The starting design was a nanobody directed at a bacterial carrier domain-containing protein. Structures and binding outcomes here all come from computational prediction, and none was measured.

Target sequence: MRWATLTSRSGDGSLTAIRLEPEAIAKALATFINATIMARGHPVQPDDDLELAGLDSMALLKILLFIEAEYGFWMPDEDLVEGNIRTARALARYVSGRRSEP

Starting design, numbered sequentially along the chain rather than by an antibody scheme: EVQLVESGGGLVQPGGSLRLSCAASGVTHFVIYMGWFRQAPGKGREFVATHRRGFLSRRTNYADSVKGRFTISRDNAGNSVYLQMNSLRAEDTAVYYCLFEALSPDDFDETVEYWGQGTQVTVSS

Predicted complex (target, then binder):
Amino acid sequence: MRWATLTSRSGDGSLTAIRLEPEAIAKALATFINATIMARGHPVQPDDDLELAGLDSMALLKILLFIEAEYGFWMPDEDLVEGNIRTARALARYVSGRRSEP
Amino acid sequence: EVQLVESGGGLVQPGGSLRLSCAASGVTHFVIYMGWFRQAPGKGREFVATHRRGFLSRRTNYADSVKGRFTISRDNAGNSVYLQMNSLRAEDTAVYYCLFEALSPDDFDETVEYWGQGTQVTVSS
């Protein structure tokens, strides 16, 4: 059973709307981080402090590139602050909020 | 293409102050390090002050010879770096260079160093 099959809906916007929910974004970010940045043995959860987990400035760059590829925007430098980037959940809330603004 | 332009150098008396500016022209996606280095005649280039970002934190570091007298800072957009130099001494006379490390446009696993052309600081009575 694939994840997409379990959450998939007909219509143009249903699957896209699920991908933009904060929880879905947080899971995608954590999956990306664990697959591409974290070595085996130390996975992060959505509420883990990413700097304390060992992520550095190059890891942040990779996360920003992932966000640009998946969600279509580059986070400006002034938004790279604790409330927005400390955890995958904070990033997800930022990305979700950015996508819903006019 | 990224280019760095320093300004704010000049002639000043001992005990005086200068503020150096370094502005990046061109598009940089991710700057992780901004620094000031200096080179006195007949000497190698030496570290003065740096600003480095980690994941969340930002850190400054200074050469022992300038601690308490020099302050590095940056603008909010991250395209400019400054060096406030107070209590200047004759031994601070040098050409001052700025350095940015940013993401290479061709290889995201690699950073690229950009150097400015330098600005002369002369401390003389």

The nanobody sat on a largely helical surface. In CDR2, F55 and L56 lay against hydrophobic target residues, and the backbone hydrogen-bonded to target E51. Binder R53, R58 and R74 formed salt bridges with target D77. F30 in CDR1, with L103 and F108 in CDR3, covered the target's leucines L60, L61, L64 and L65. All changes below are in the binder.

## Design 1: L56F

In CDR2, L56 touched target V81, E82 and I85, and its backbone bonded to E51. Replacing it with phenylalanine had a positive predicted effect. F56 kept the backbone bond and lay against target D49, E51, E82, I85 and R86, while CDR3 gained contact with target M58. The broader ring probably covered this partly charged edge more fully. This design became the current lead.

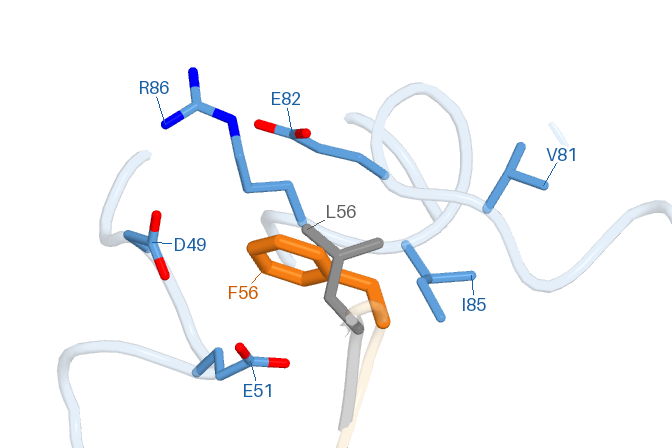
L56F, with the old side chain in gray, the new one in orange, and target residues including D49, E51, I85 and R86 in blue. In every panel, a dashed line is a polar contact in that particular model; the discussion ignores those that don't recur across predictions.

## Design 2: R53M and F56E

Both changes fell in CDR2, where R53 paired with target D77 and touched L80, and F56 lay between target E51 and I85. The predicted effect was strongly negative, and no reliable binding position emerged. Methionine cannot form a salt bridge, and glutamate would bring negative charge near target D49, E51 and E82. Either could have been responsible.

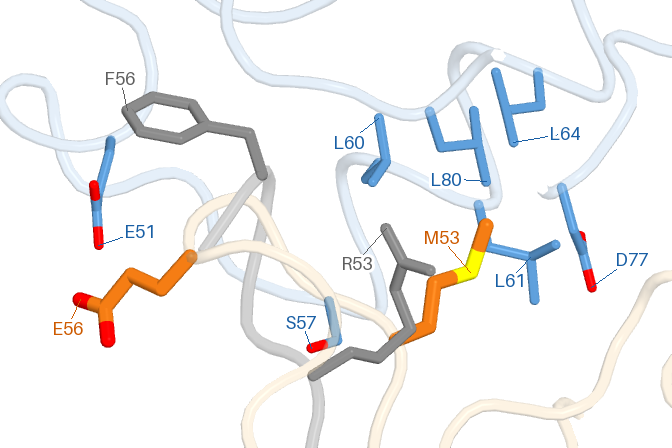
R53M and F56E, with target residues including E51, D77 and L80.

## Design 3: F30Y and S57K

F30 in CDR1 rested on target S57, L60, L61 and L64, while the binder's own S57, in CDR2, hydrogen-bonded to target E51. Together, the changes had a large negative effect on predicted binding, leaving the nanobody's placement uncertain. A hydroxyl among leucines or the loss of serine's short hydrogen bond might explain this, but the pair could not distinguish them.

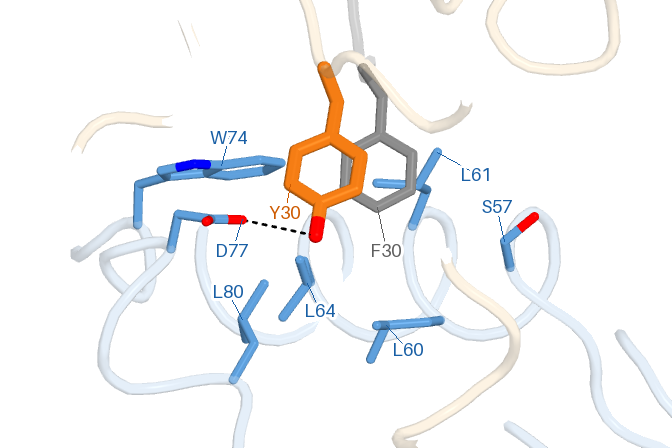
F30Y, with target residues including S57, L60, L61 and L64.

## Design 4: F55W

F55 in CDR2 occupied a mostly hydrophobic pocket formed by target L50, E51, L55, D56, L60, I63 and I85. With tryptophan there, the predicted effect was sharply negative. The complex could not be modelled with confidence, possibly because the double ring was too bulky for the pocket.

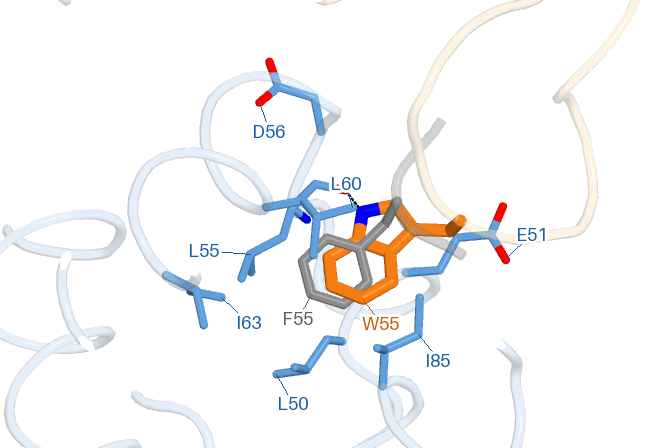
F55W, with target residues including L50, L55, L60, I63 and I85.

## Design 5: G54S and L103Y

G54 in CDR2 only grazed target E51, D56 and S57, and L103 in CDR3 touched target M58. This pair was positive in its predicted effect. S54 hydrogen-bonded to target E51 and, backbone to backbone, to target S57. Y103 spread over target S57, M58 and L61, bonding to S57 and the M58 backbone. Both changes plausibly supplied partners for polar groups on the target, though their shares are unknown. Both were carried into the current lead, alongside L56F.

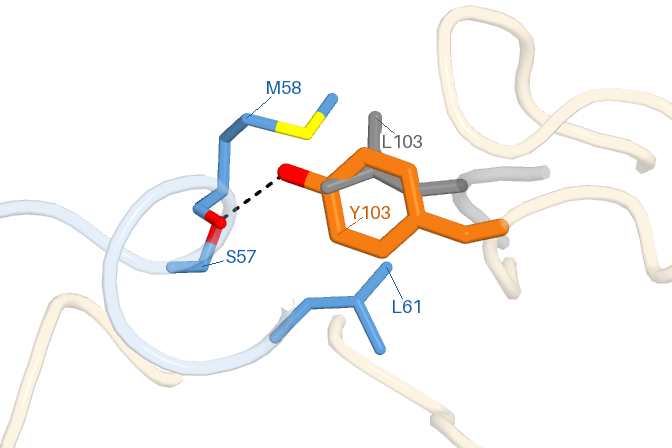
L103Y, with target S57, M58 and L61.

## Design 6: F30Y

This design changed only F30, which lay on target S57, L60, L61 and L64. The predicted effect proved strongly negative. Y30 kept the other contacts but lost L64, suggesting that the leucine patch accommodates a hydroxyl poorly. F30Y could therefore have been enough to explain design 3.

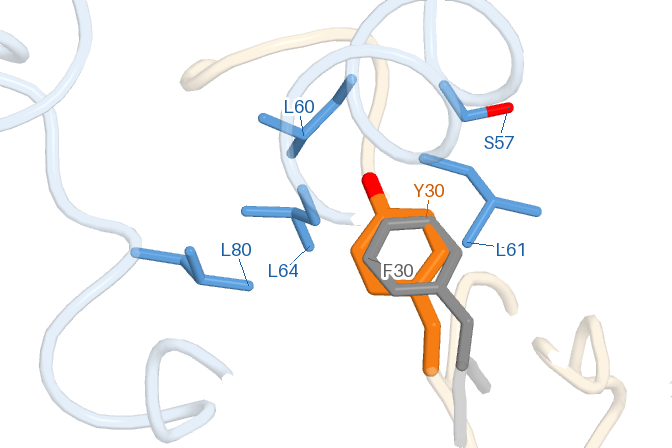
F30Y, with target S57, L60, L61, L64 and L80.

## Design 7: R53F and F55R

In the current lead, R53 paired with target D77, bonded to the L80 backbone and touched L60 and L80, while F55 filled its pocket. Exchanging their side chains produced a large negative predicted effect and no dependable model of the complex. The swap removed a salt bridge and put a charge where hydrophobic residues would surround it, and both were probably costly.

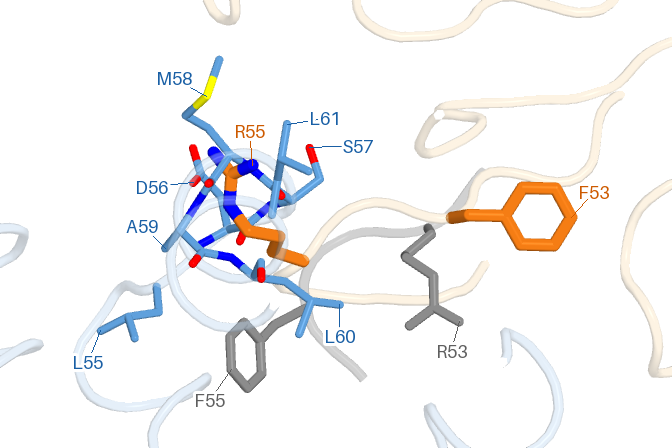
R53F and F55R laid onto the earlier design's pose, with target residues including L55, D56 and L60.

## Design 8: D109N

D109 in CDR3 had paired with target K62 in the starting design, but in the current lead it only brushed target M58. The predicted effect of asparagine was essentially neutral. N109 made the same marginal contact, so the charge apparently mattered little here. The change was not kept.

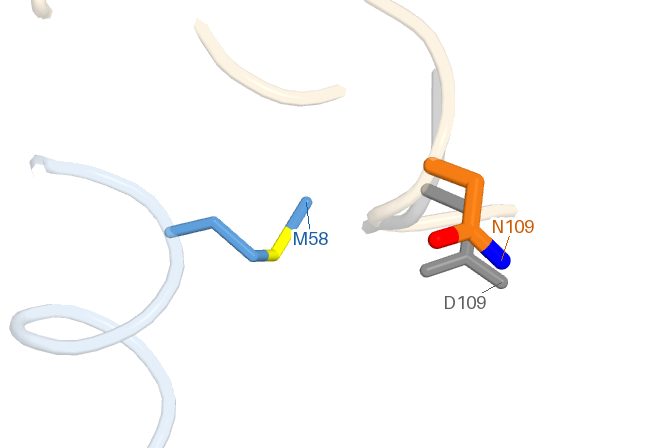
D109N, with target M58.

## Design 9: H29F and R58F

H29 in CDR1 had only faint contact with target W74, and R58 in CDR2 formed a salt bridge with target D77. Making both phenylalanine gave a positive predicted effect. F29 settled against target L61 and W74, whereas F58 made no lasting contact, and F55 lost touch with target D56. The added hydrophobic contact at position 29 is a plausible source of the gain, although neither change was tested alone. Binder R53 and R74 still paired with D77, which may have made R58 dispensable. Both changes joined the current lead.

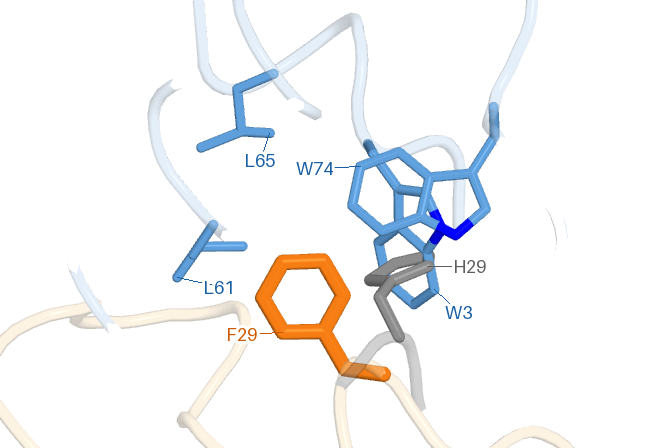
H29F, with target W3, L61, L65 and W74.

## Design 10: F30L and F55I

Two rings gave way to smaller aliphatic side chains: F30, on target L60, L61 and L64, and F55, in the pocket containing target I63. The effect on predicted binding was strongly negative. L30 no longer reached L64, I55 touched target D56 but missed I63, and binder F29 lost target L61 and W74. Hydrophobicity alone seemed insufficient, with reach and shape probably mattering at one or both sites.

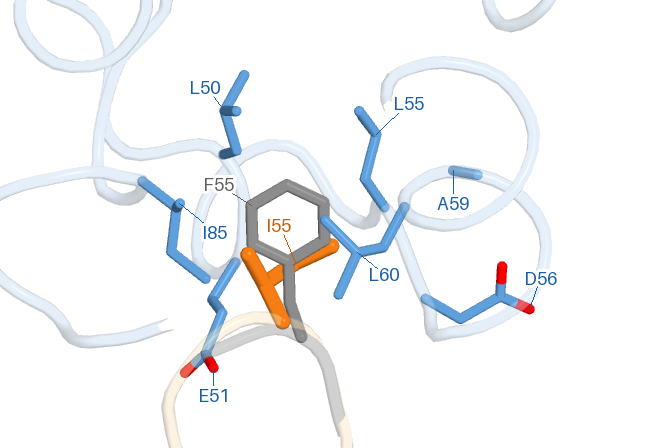
F55I, with target residues including L50, L55, D56, L60 and I85.

## Design 11: S57K and Y103P

Binder S57 hydrogen-bonded to target E51, and Y103 both covered and bonded to target S57 and M58, also touching L61. A large negative predicted effect followed the two changes. K57 lay against E51 and kept its backbone bond, but formed no salt bridge to replace serine's side-chain bond. P103 touched only L61. Binder F55 also lost its backbone bond to E51, and F29 and F108 lost L61. The cost may have been spread across all three loops.

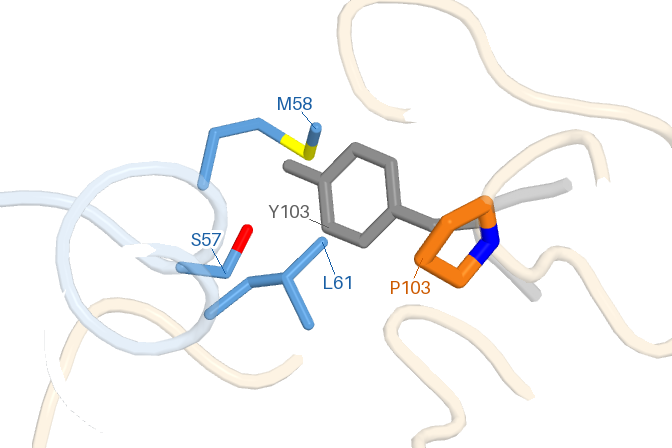
Y103P, with target S57, M58 and L61.

## Design 12: F55Y and Y103K

This design added a hydroxyl to the pocket residue F55 and replaced Y103, which lay over target S57, M58 and L61, with lysine. The predicted effect was negative. Y55 retained the pocket contacts and added a hydrogen bond to the target I85 backbone, but K103 touched only L61, and CDR1 lost some contact. The losses at position 103 offer the simpler explanation, though the effect of F55Y itself remained unresolved.

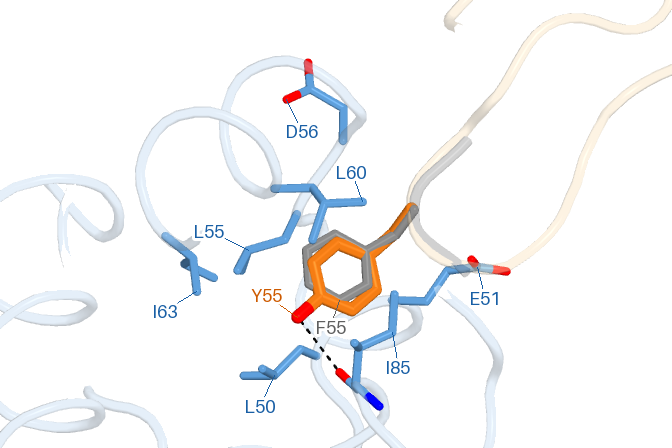
F55Y, with target residues including L50, L55, L60, I63 and I85.

## Design 13: F29H and R53G

F29, on target L61 and W74, reverted to histidine, and R53, which engaged target L60, D77 and L80, became glycine. The prediction showed a severe negative effect, with no trustworthy binding position. Earlier leads had tolerated H29, so suspicion falls mainly on the loss of R53. Every design that replaced this arginine fared similarly, although each carried a second change.

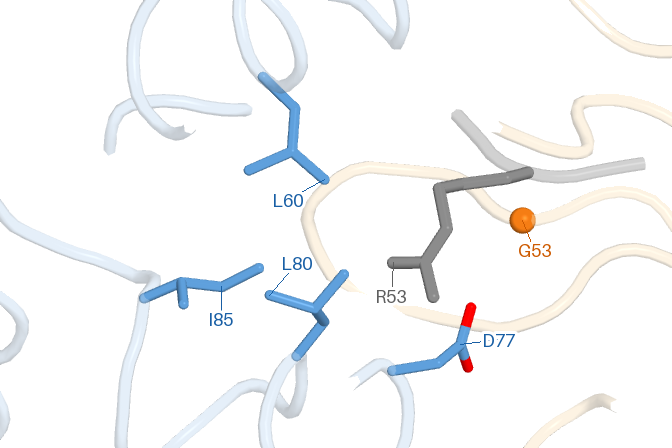
R53G laid onto the earlier design's pose, with target L60, D77, L80 and I85.

## Design 14: F55W

Tryptophan was tried again, now in the current lead, where F55 touched target L50, E51, L55, L60, I63 and I85. Its predicted effect was strongly negative here too. W55 kept those contacts, reached target A59 and bonded to the I85 backbone. However, binder F56 and S57 lost their backbone bonds to target E51, and R53 lost its packing against target L80. The larger ring seems to have gained contacts by displacing the surrounding loop.

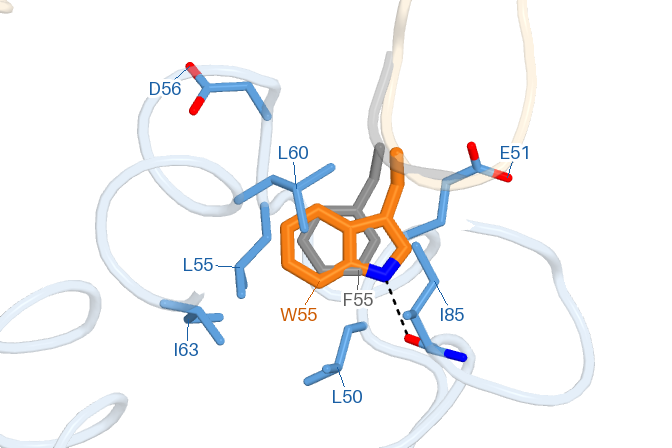
F55W, with target residues including E51, L60, I63 and I85.

## Design 15: S54K and P105F

In the current lead, S54 in CDR2 bonded to target S57 only through the backbone, and P105 in CDR3 had no consistent target contact. The predicted effect was negligible. K54 preserved the backbone bond and leaned on target E51, while F105 remained uninvolved. Neither side chain appeared important to the interface, and neither change was kept.

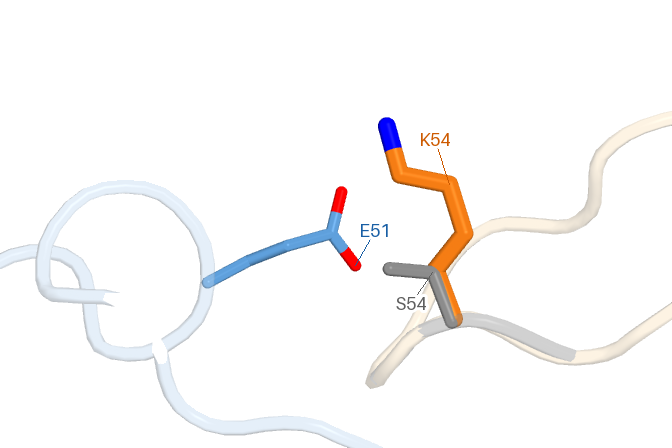
S54K, with target E51.

## Design 16: Y103M

Methionine alone replaced Y103, with its hydrogen bonds to target S57 and M58 and its contact with L61. The predicted effect came out negative. M103 touched only L61, which binder F29 no longer reached. Like proline and lysine, methionine failed to engage S57 and M58, supporting the inference that tyrosine's ring and hydroxyl suit this site.

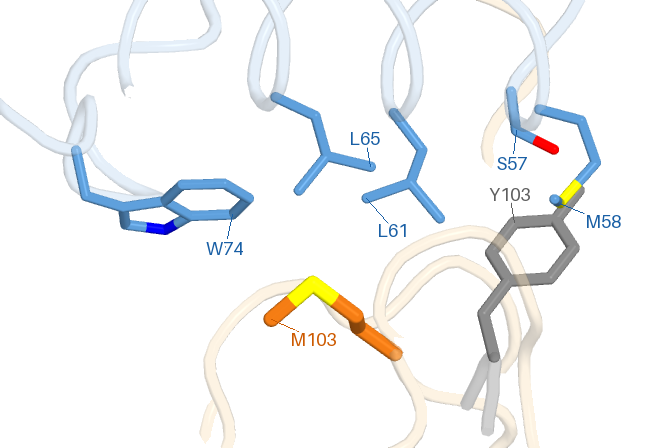
Y103M, with target residues including S57, M58 and L61.

## The resulting design

Design 9 was the best overall, combining H29F, G54S, L56F, R58F and L103Y. Its interface was modelled confidently, and its predicted binding was far better than that of the starting design.

Final sequence: EVQLVESGGGLVQPGGSLRLSCAASGVTFFVIYMGWFRQAPGKGREFVATHRRSFFSFRTNYADSVKGRFTISRDNAGNSVYLQMNSLRAEDTAVYYCLFEAYSPDDFDETVEYWGQGTQVTVSS

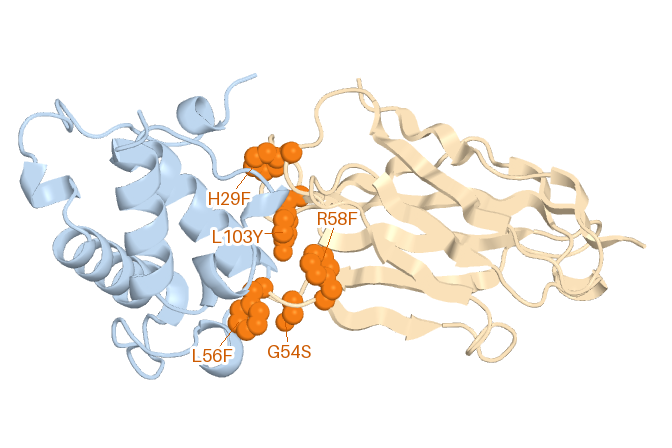
The final complex, with the target in pale blue, the binder in pale orange, and side chains that differ from the start as orange spheres.

## What this target wants from a binder

The predictions favor aromatic side chains of the right size. Phenylalanine suited binder position 55, in the pocket lined by target L50, L55, L60, I63 and I85, and position 30, over target L60, L61 and L64. It also suited position 56, beside target I85 and R86, and probably position 29, against target L61 and W74. Position 103 favored tyrosine, which could both cover and hydrogen-bond to target S57 and M58.

Around these rings, the predictions favor keeping R53 against target D77 and preserving the hydrogen bonds from CDR2, including binder S57, to target E51. Positions 54, 105 and 109 appeared tolerant of the changes tried, and the salt bridge from 58 seemed expendable.

The clearest things to avoid were tyrosine at 30, tryptophan at 55 and loss of the tyrosine at 103. Smaller side chains at 30 and 55, and charges at 55 or 56, also accompanied much weaker predicted binding, though only in combination with other changes.